Reading a nanobody interface at the ends of an ABM domain

A methionine opens the chain of this target, an ABM domain-containing protein from Ignavibacteria. Its flexible, greasy side chain sits among lysines from both ends of the chain, and our starting nanobody gathers around it.

Target sequence: MKYFITIWQYKINPERKDEFENLYGQSGEWITLFKKYKGYLKTELLKDLNNENTFLTLDYWDSKESFKYFKKNSVKEYSGIDKKGEDLTLSEKHIGEFTIKK

Starting nanobody: QVQLQESGGGLVQAGGSLRLSCAASGSLSSNTDMGWYRQAPGKQRELVAAIDSFGEVIYANSVKGRFTISRDNAANTVYLQMNSLKPEDTAVYYCNVLEYDDSDDDTEYWGQGTQVTVSS

The two are predicted to dock like this:
Amino acid sequence: MKYFITIWQYKINPERKDEFENLYGQSGEWITLFKKYKGYLKTELLKDLNNENTFLTLDYWDSKESFKYFKKNSVKEYSGIDKKGEDLTLSEKHIGEFTIKK
Amino acid sequence: QVQLQESGGGLVQAGGSLRLSCAASGSLSSNTDMGWYRQAPGKQRELVAAIDSFGEVIYANSVKGRFTISRDNAANTVYLQMNSLKPEDTAVYYCNVLEYDDSDDDTEYWGQGTQVTVSS
């Protein structure tokens, strides 16, 4: 399927690794927020095997429209979770928006 | 010319089960994604479930644990087993096939839809 996929890169504070993994993990507050919205499918948390303390998140939505609706309607809760994560990362970079190519 | 034919929709009481089938006529390559979308009146179409040629599945969160997607590659057929149905599952269900091409001209096929109505 032609999913809408957002990709972010995080370089984490190594002293706060467990907190990062808890916040961004399958039972964490980010995924809990995403699940409240139609069109959210899943998130994959990838650990970079060659760069210590670097992670990617791949967030899967069934359409760009579903993602836009989420962004527009989640501003307060999104900002609250984002603030909790500020000290867990040394940098956060939006890699881009993608779909499946096979 | 690939055409998709859905079957198995209908009226069922809440808590009941239905099995949807979608058969592709014509020639499909083995490099396909198959899936089900649904649309209720006045709502946007949403993905329900999808399965790729390797058997990897994805589900909308509202149907996880209740719906199971499967495919029969020899029959070019995809199935949706729907258990523990709820009134909010009421929609027209559309079969979708995405055929990947090496030339980046992927082809998407849609069925005509089958109505599922879940009464309380």

Every structure and outcome here comes from a computer model, and none has been checked by experiment. Numbering runs sequentially along each chain, without an antibody scheme.

At the start, the binder's D33, Y37, A50, N96 and L98 surround target M1. Binder aspartates pair with target K2, K101 and K102, while binder L47 and I58 rest on target Y3 and L41. Each design is compared with the parent sequence, the best so far, and its edits carry forward only if it improves on that parent.

1. Q: Does the D33Y, G35S variant hold on to the target more tightly? A: Seemingly not; its predicted grip loosens greatly, and the model cannot place it reliably. In CDR1, D33 hydrogen-bonds to the backbone of target M1 and forms a salt bridge with target K102. Tyrosine gives up that charge, while serine adds bulk where G35 grazes the methionine.

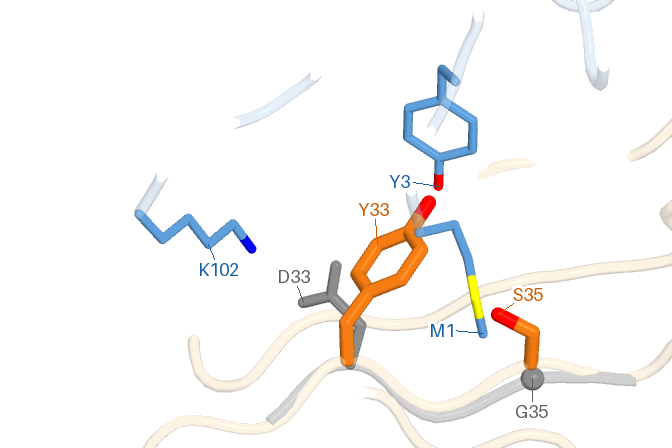
D33Y and G35S overlaid on the parent pose near target M1, Y3 and K102, with old side chains gray, new ones orange and target residues blue. Only one of the repeated predictions is pictured each time, with dashes for its possible hydrogen bonds; only those that persist from model to model count as bonds in the text.

2. Q: Is the L98K, D101H variant predicted to bind more strongly? A: No, it appears far weaker, with no dependable pose. L98 in CDR3 lies against target M1 and K2, so lysine puts positive charge in a greasy spot beside another lysine. Binder D101 only brushes target K101.

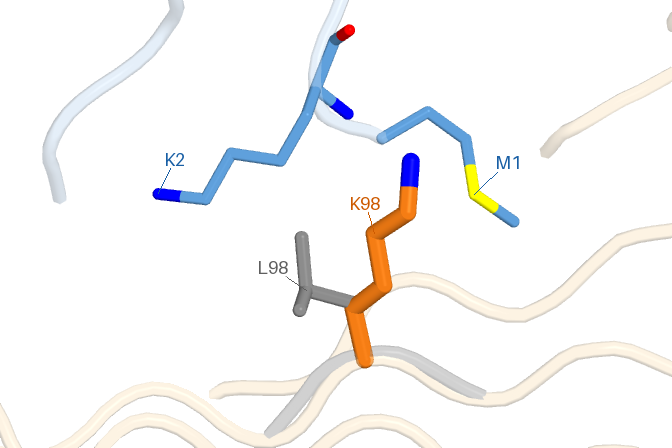
L98K overlaid on the parent pose by target M1 and K2.

3. Q: Would the G35I, Y100R variant be preferred for engaging the target? A: No, the parent is predicted to bind far better. Y100 in CDR3 hydrogen-bonds to the backbone of target M1 and leans on target K102. Arginine may be repelled there, and isoleucine may crowd the methionine, though the variant's placement is uncertain.

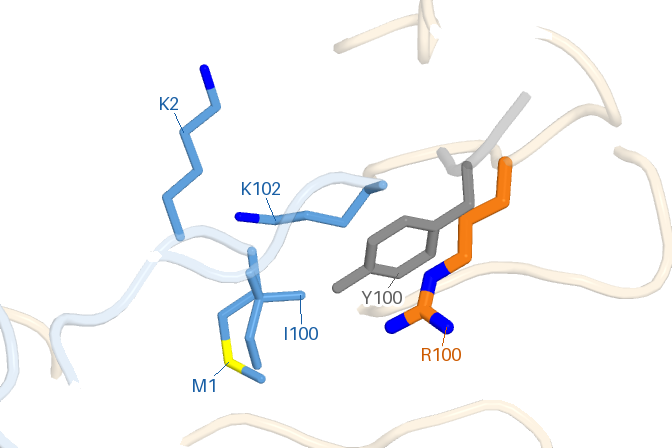
Y100R with target M1, K2, I100 and K102.

4. Q: Does the N96G, D106W design grip more tightly? A: Seemingly not; its modelled hold is much looser and its pose unresolved. Glycine removes a CDR3 side chain that touches target M1. Tryptophan cannot reproduce the salt bridges from D106 to target K2 and K101.

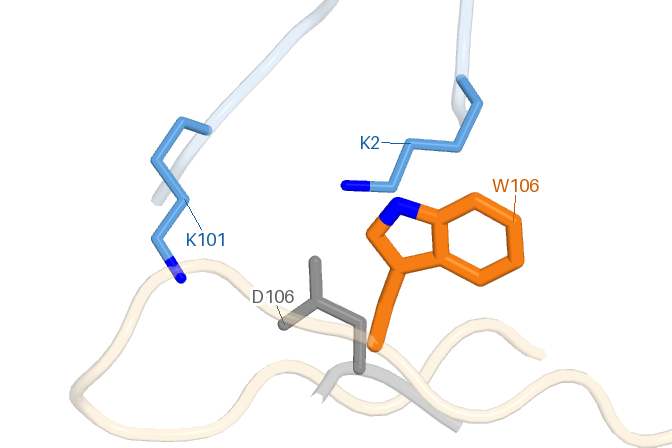
D106W overlaid on the parent pose near target K2 and K101.

5. Q: Is the N96H, L98I variant predicted to bind more strongly? A: No, it appears weaker, and no clear pose emerges. Both original residues touch target M1. A larger ring at 96 and branching nearer the backbone at 98 may fit less comfortably around it.

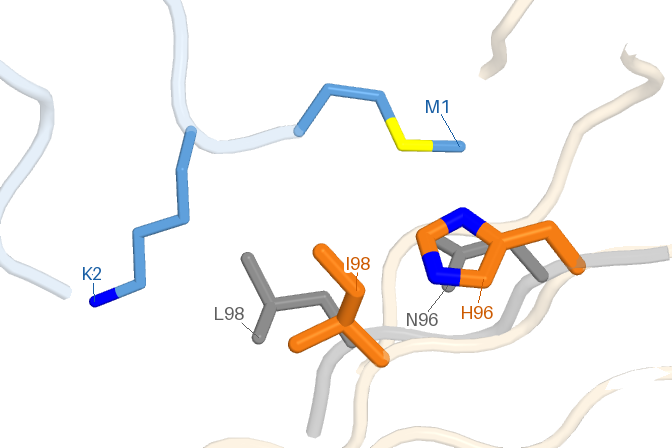
L98I and N96H beside target M1 and K2.

6. Q: Would the G35A, Y100R design be preferred? A: No, the parent is expected to bind far better, and the variant lacks a trustworthy pose. Even with just a methyl group added at 35, swapping the ring at 100 for a positive charge fares badly. Suspicion falls on arginine, though it is never tried alone.

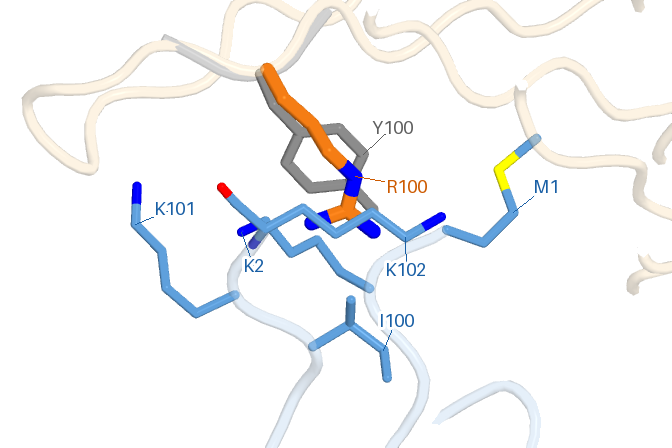
Y100R overlaid on the parent pose among target M1, K2, I100, K101 and K102.

7. Q: Does the I58Y, N96M variant hold on more tightly? A: Seemingly not; its predicted grip weakens sharply, leaving its position unclear. I58 in CDR2 nestles against target Y3, L41 and K42, where a ring may not fit. Methionine at 96 also adds length beside target M1.

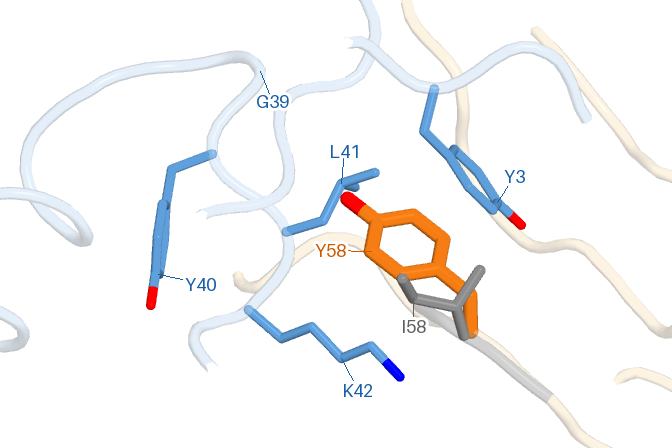
I58Y overlaid on the parent pose near target Y3, L41 and K42.

8. Q: Is the D33K, I58V design predicted to bind more strongly? A: No, it appears far weaker and finds no settled pose. Lysine reverses the charge facing target K102, probably turning attraction into repulsion. Valine trims a carbon from the contact with target Y3, L41 and K42.

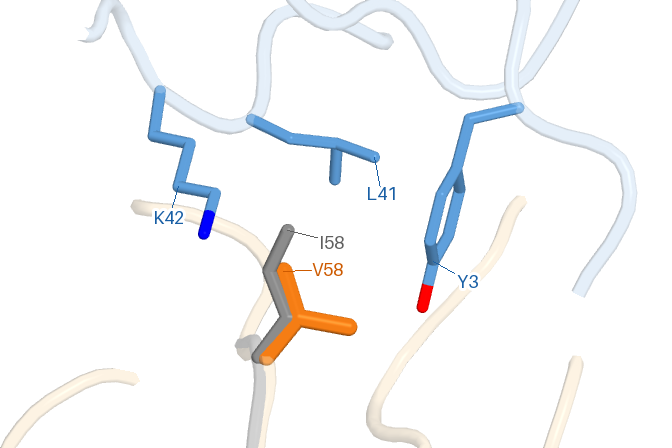
I58V overlaid on the parent pose by target Y3, L41 and K42.

9. Q: Would the D33R, D104S variant be preferred? A: No, the parent binds far better in the model, which cannot locate the variant with confidence. The edits remove the acids paired with target K102 and K101, respectively, and arginine adds a likely repulsion.

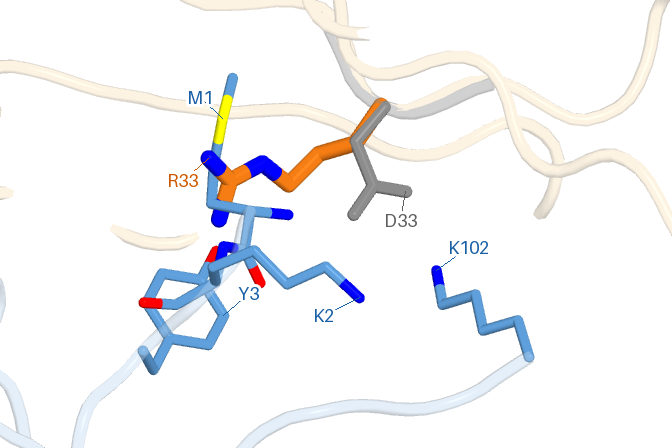
D33R overlaid on the parent pose near target M1, K2, Y3 and K102.

10. Q: Does the Y59T, Y100E design hold on more tightly? A: Seemingly not; its computed grip is far looser, without a reliable pose. Y59 in CDR2 only skims target L41. Glutamate at 100 might seem a match for the target's lysines, but it sacrifices the ring against K102, which may matter more than charge.

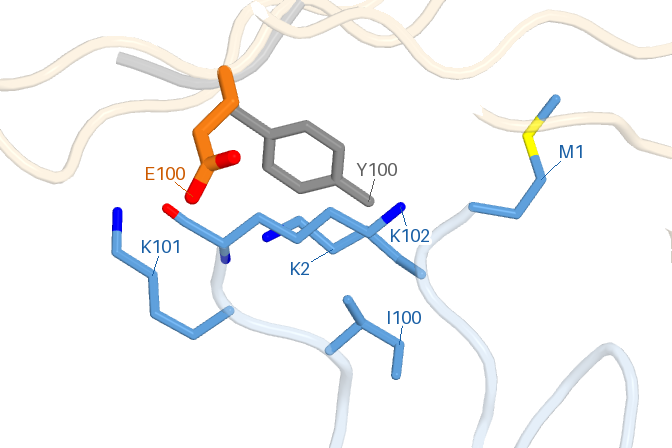
Y100E overlaid on the parent pose among target M1, K2, I100, K101 and K102.

11. Q: Is the M34A, L98E variant predicted to bind more strongly? A: No, it appears much weaker, and its placement is doubtful. Like lysine earlier, glutamate puts charge where L98 covers target M1. Binder M34 hardly meets the target, but shrinking it could unsettle the nanobody's core.

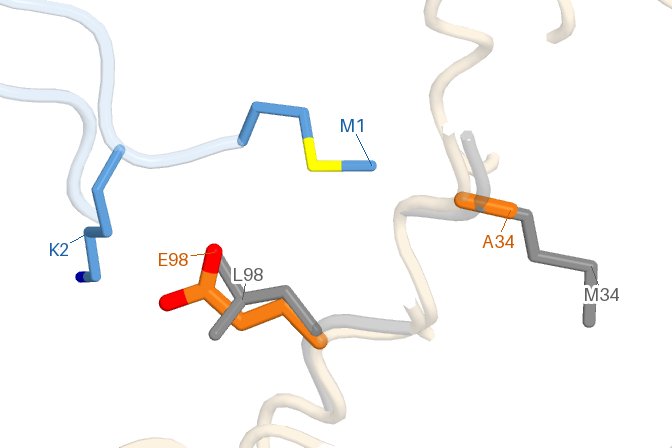
L98E and M34A overlaid on the parent pose by target M1 and K2.

12. Q: Would the E99D, S103N design be preferred? A: Yes, it is predicted to bind better, and it becomes the parent sequence. Neither CDR3 position touches the target consistently before or after, so contacts do not explain the gain. A change in the loop's preferred shape is one possibility.

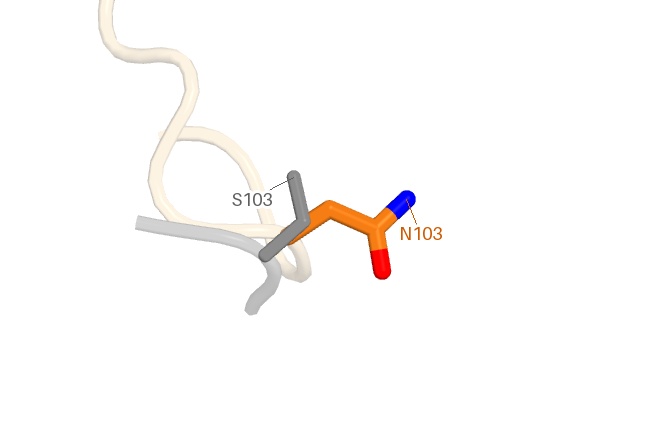
S103N, with no target residue close enough to show.

13. Q: Does the Y100W, E108D variant hold on more tightly? A: Seemingly not; its predicted grip loosens. Tryptophan gives up the hydrogen bond to target M1 but spreads across target K2, I100, K101 and K102, and binder Y37 regains contact with the methionine. Meanwhile, D104 loses its salt bridge to target K101. Position 108 has no lasting contact in either form.

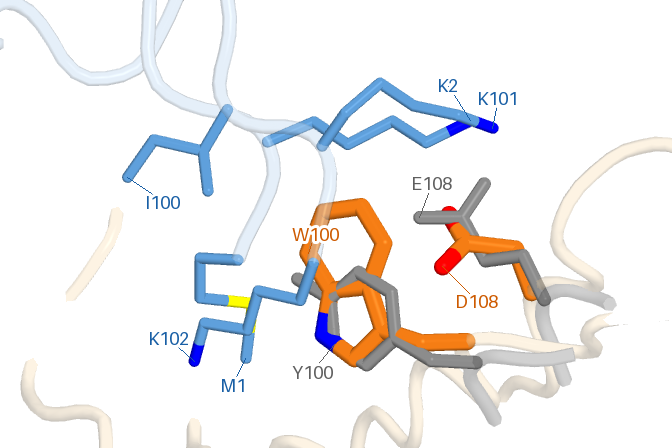
Y100W and E108D with target M1, K2, I100, K101 and K102.

14. Q: Is the N96S, Y100W design predicted to bind more strongly? A: Yes, it appears stronger, and both edits join the parent sequence. Tryptophan covers the same broad patch, S96 pulls back to a glancing touch on target M1, and D106 regains a salt bridge to target K101. A wide ring plausibly suits the long carbon stems of lysines, but its two outcomes show that the accompanying edit matters.

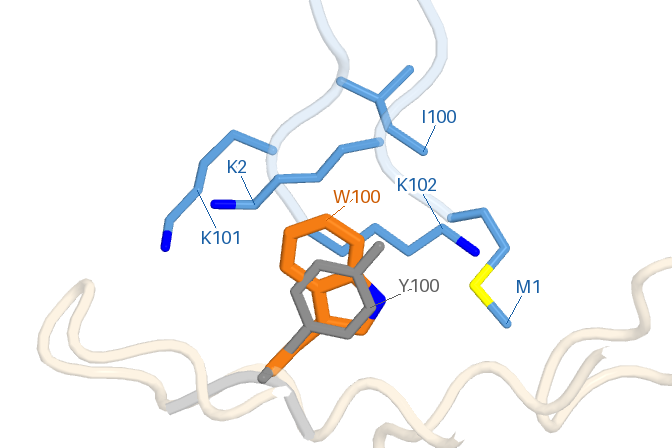
Y100W against target M1, K2, I100, K101 and K102.

15. Q: Would the I58F, D104Y variant be preferred? A: No, the parent is expected to bind far better, and the variant has no convincing pose. Phenylalanine again brings a ring to target Y3, L41 and K42, while tyrosine removes the salt bridge from D104 to target K101.

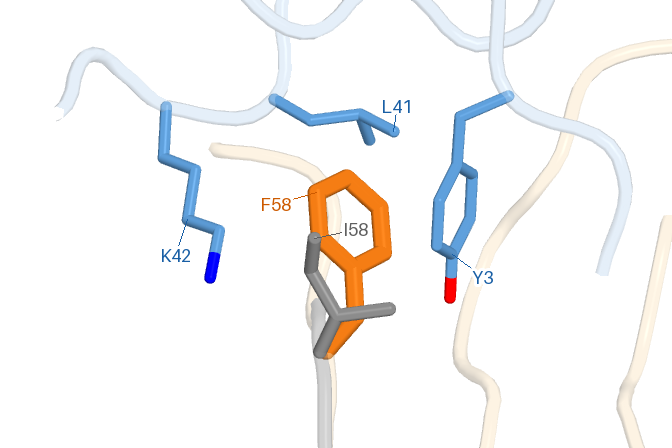
I58F overlaid on the parent pose near target Y3, L41 and K42.

16. Q: Does the L98K, D106P design grip more tightly? A: Seemingly not; its modelled hold weakens greatly and its pose is undetermined. Lysine again puts charge beside target M1 and K2. Proline removes the acid that pairs with target K2 and K101, and may kink CDR3.

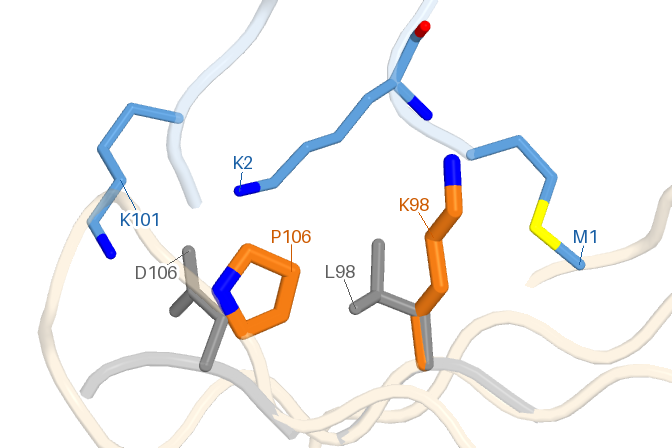
D106P and L98K overlaid on the parent pose by target M1, K2 and K101.

17. Q: Is the V57T, L98V variant predicted to bind more strongly? A: Yes, it appears stronger, and it takes over as the parent sequence. V98 keeps contact with target M1 but releases target K2. W100 now reaches the methionine, and D106 gains a backbone hydrogen bond to target K2, perhaps because valine leaves more room. Position 57 in CDR2 makes no regular contact, though it could contribute indirectly.

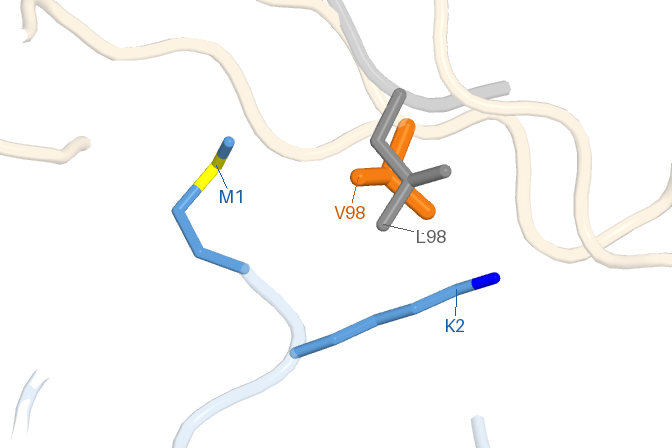
L98V beside target M1 and K2.

18. Q: Would the V98I, W100Y design be preferred? A: No, the parent is predicted to bind better. Isoleucine reaches target K2 again, but tyrosine rests only on target K102. Binder D52 loses its salt bridge to that lysine, and D106 loses its backbone hydrogen bond to target K2. A small residue at 98 and a large ring at 100 may work as a pair.

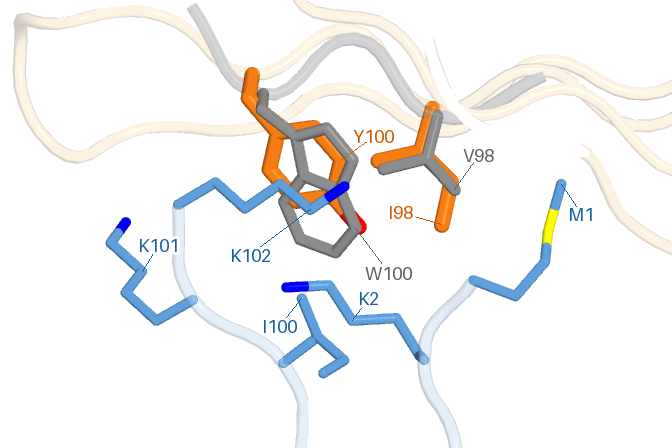
W100Y and V98I with target M1, K2, I100, K101 and K102.

19. Q: Does the W100D, D104Q variant hold on more tightly? A: Seemingly not; its predicted grip is far looser, and the model cannot seat it reliably. D104 has no stable contact in this parent, so the likelier cause is losing the ring that spans target M1, K2, I100, K101 and K102.

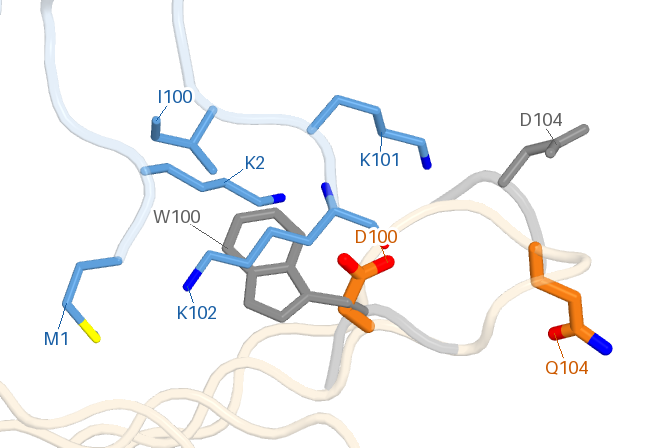
W100D and D104Q overlaid on the parent pose among target M1, K2, I100, K101 and K102.

The best overall is design 17, carrying V57T, N96S, L98V, E99D, Y100W and S103N. It is predicted to bind far better than the start, with a confidently modelled interface.

Final nanobody: QVQLQESGGGLVQAGGSLRLSCAASGSLSSNTDMGWYRQAPGKQRELVAAIDSFGETIYANSVKGRFTISRDNAANTVYLQMNSLKPEDTAVYYCSVVDWDDNDDDTEYWGQGTQVTVSS

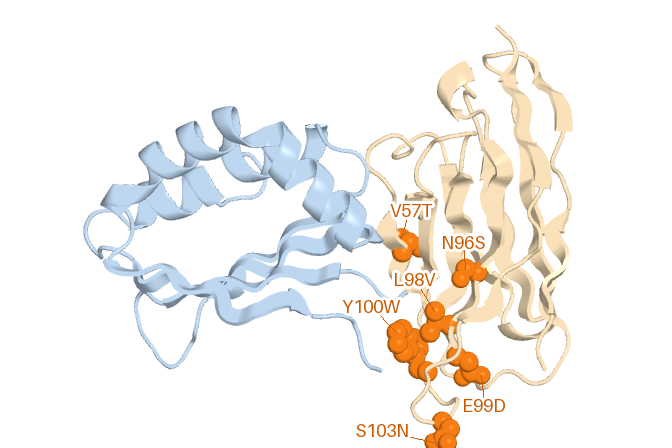
The final complex, with the target pale blue, the binder pale orange and side chains that differ from the start as orange spheres.

So what does this target want? The predictions favor a close wrap around target M1, made by binder D33, Y37, A50 and a compact, nonpolar V98, with a small serine nearby at 96. They favor a broad aromatic ring at 100, with tryptophan bridging both ends of the target chain in the best design. Acids at binder 33 and 52 meet target K102, and another at 106 meets target K101. Binder L47 and I58 supply aliphatic contact with target Y3 and L41, while framework Q44, E46 and N61 add polar contacts with target S63 and S66, K38, and the Y40 backbone, respectively.

The predictions argue against charge of either sign at 98 or 100, giving up the acid at 33 or 106, replacing isoleucine at 58, and adding bulk at 35 or 96. Because every design pairs its edits, these are patterns across variants, and no single edit's effect is established.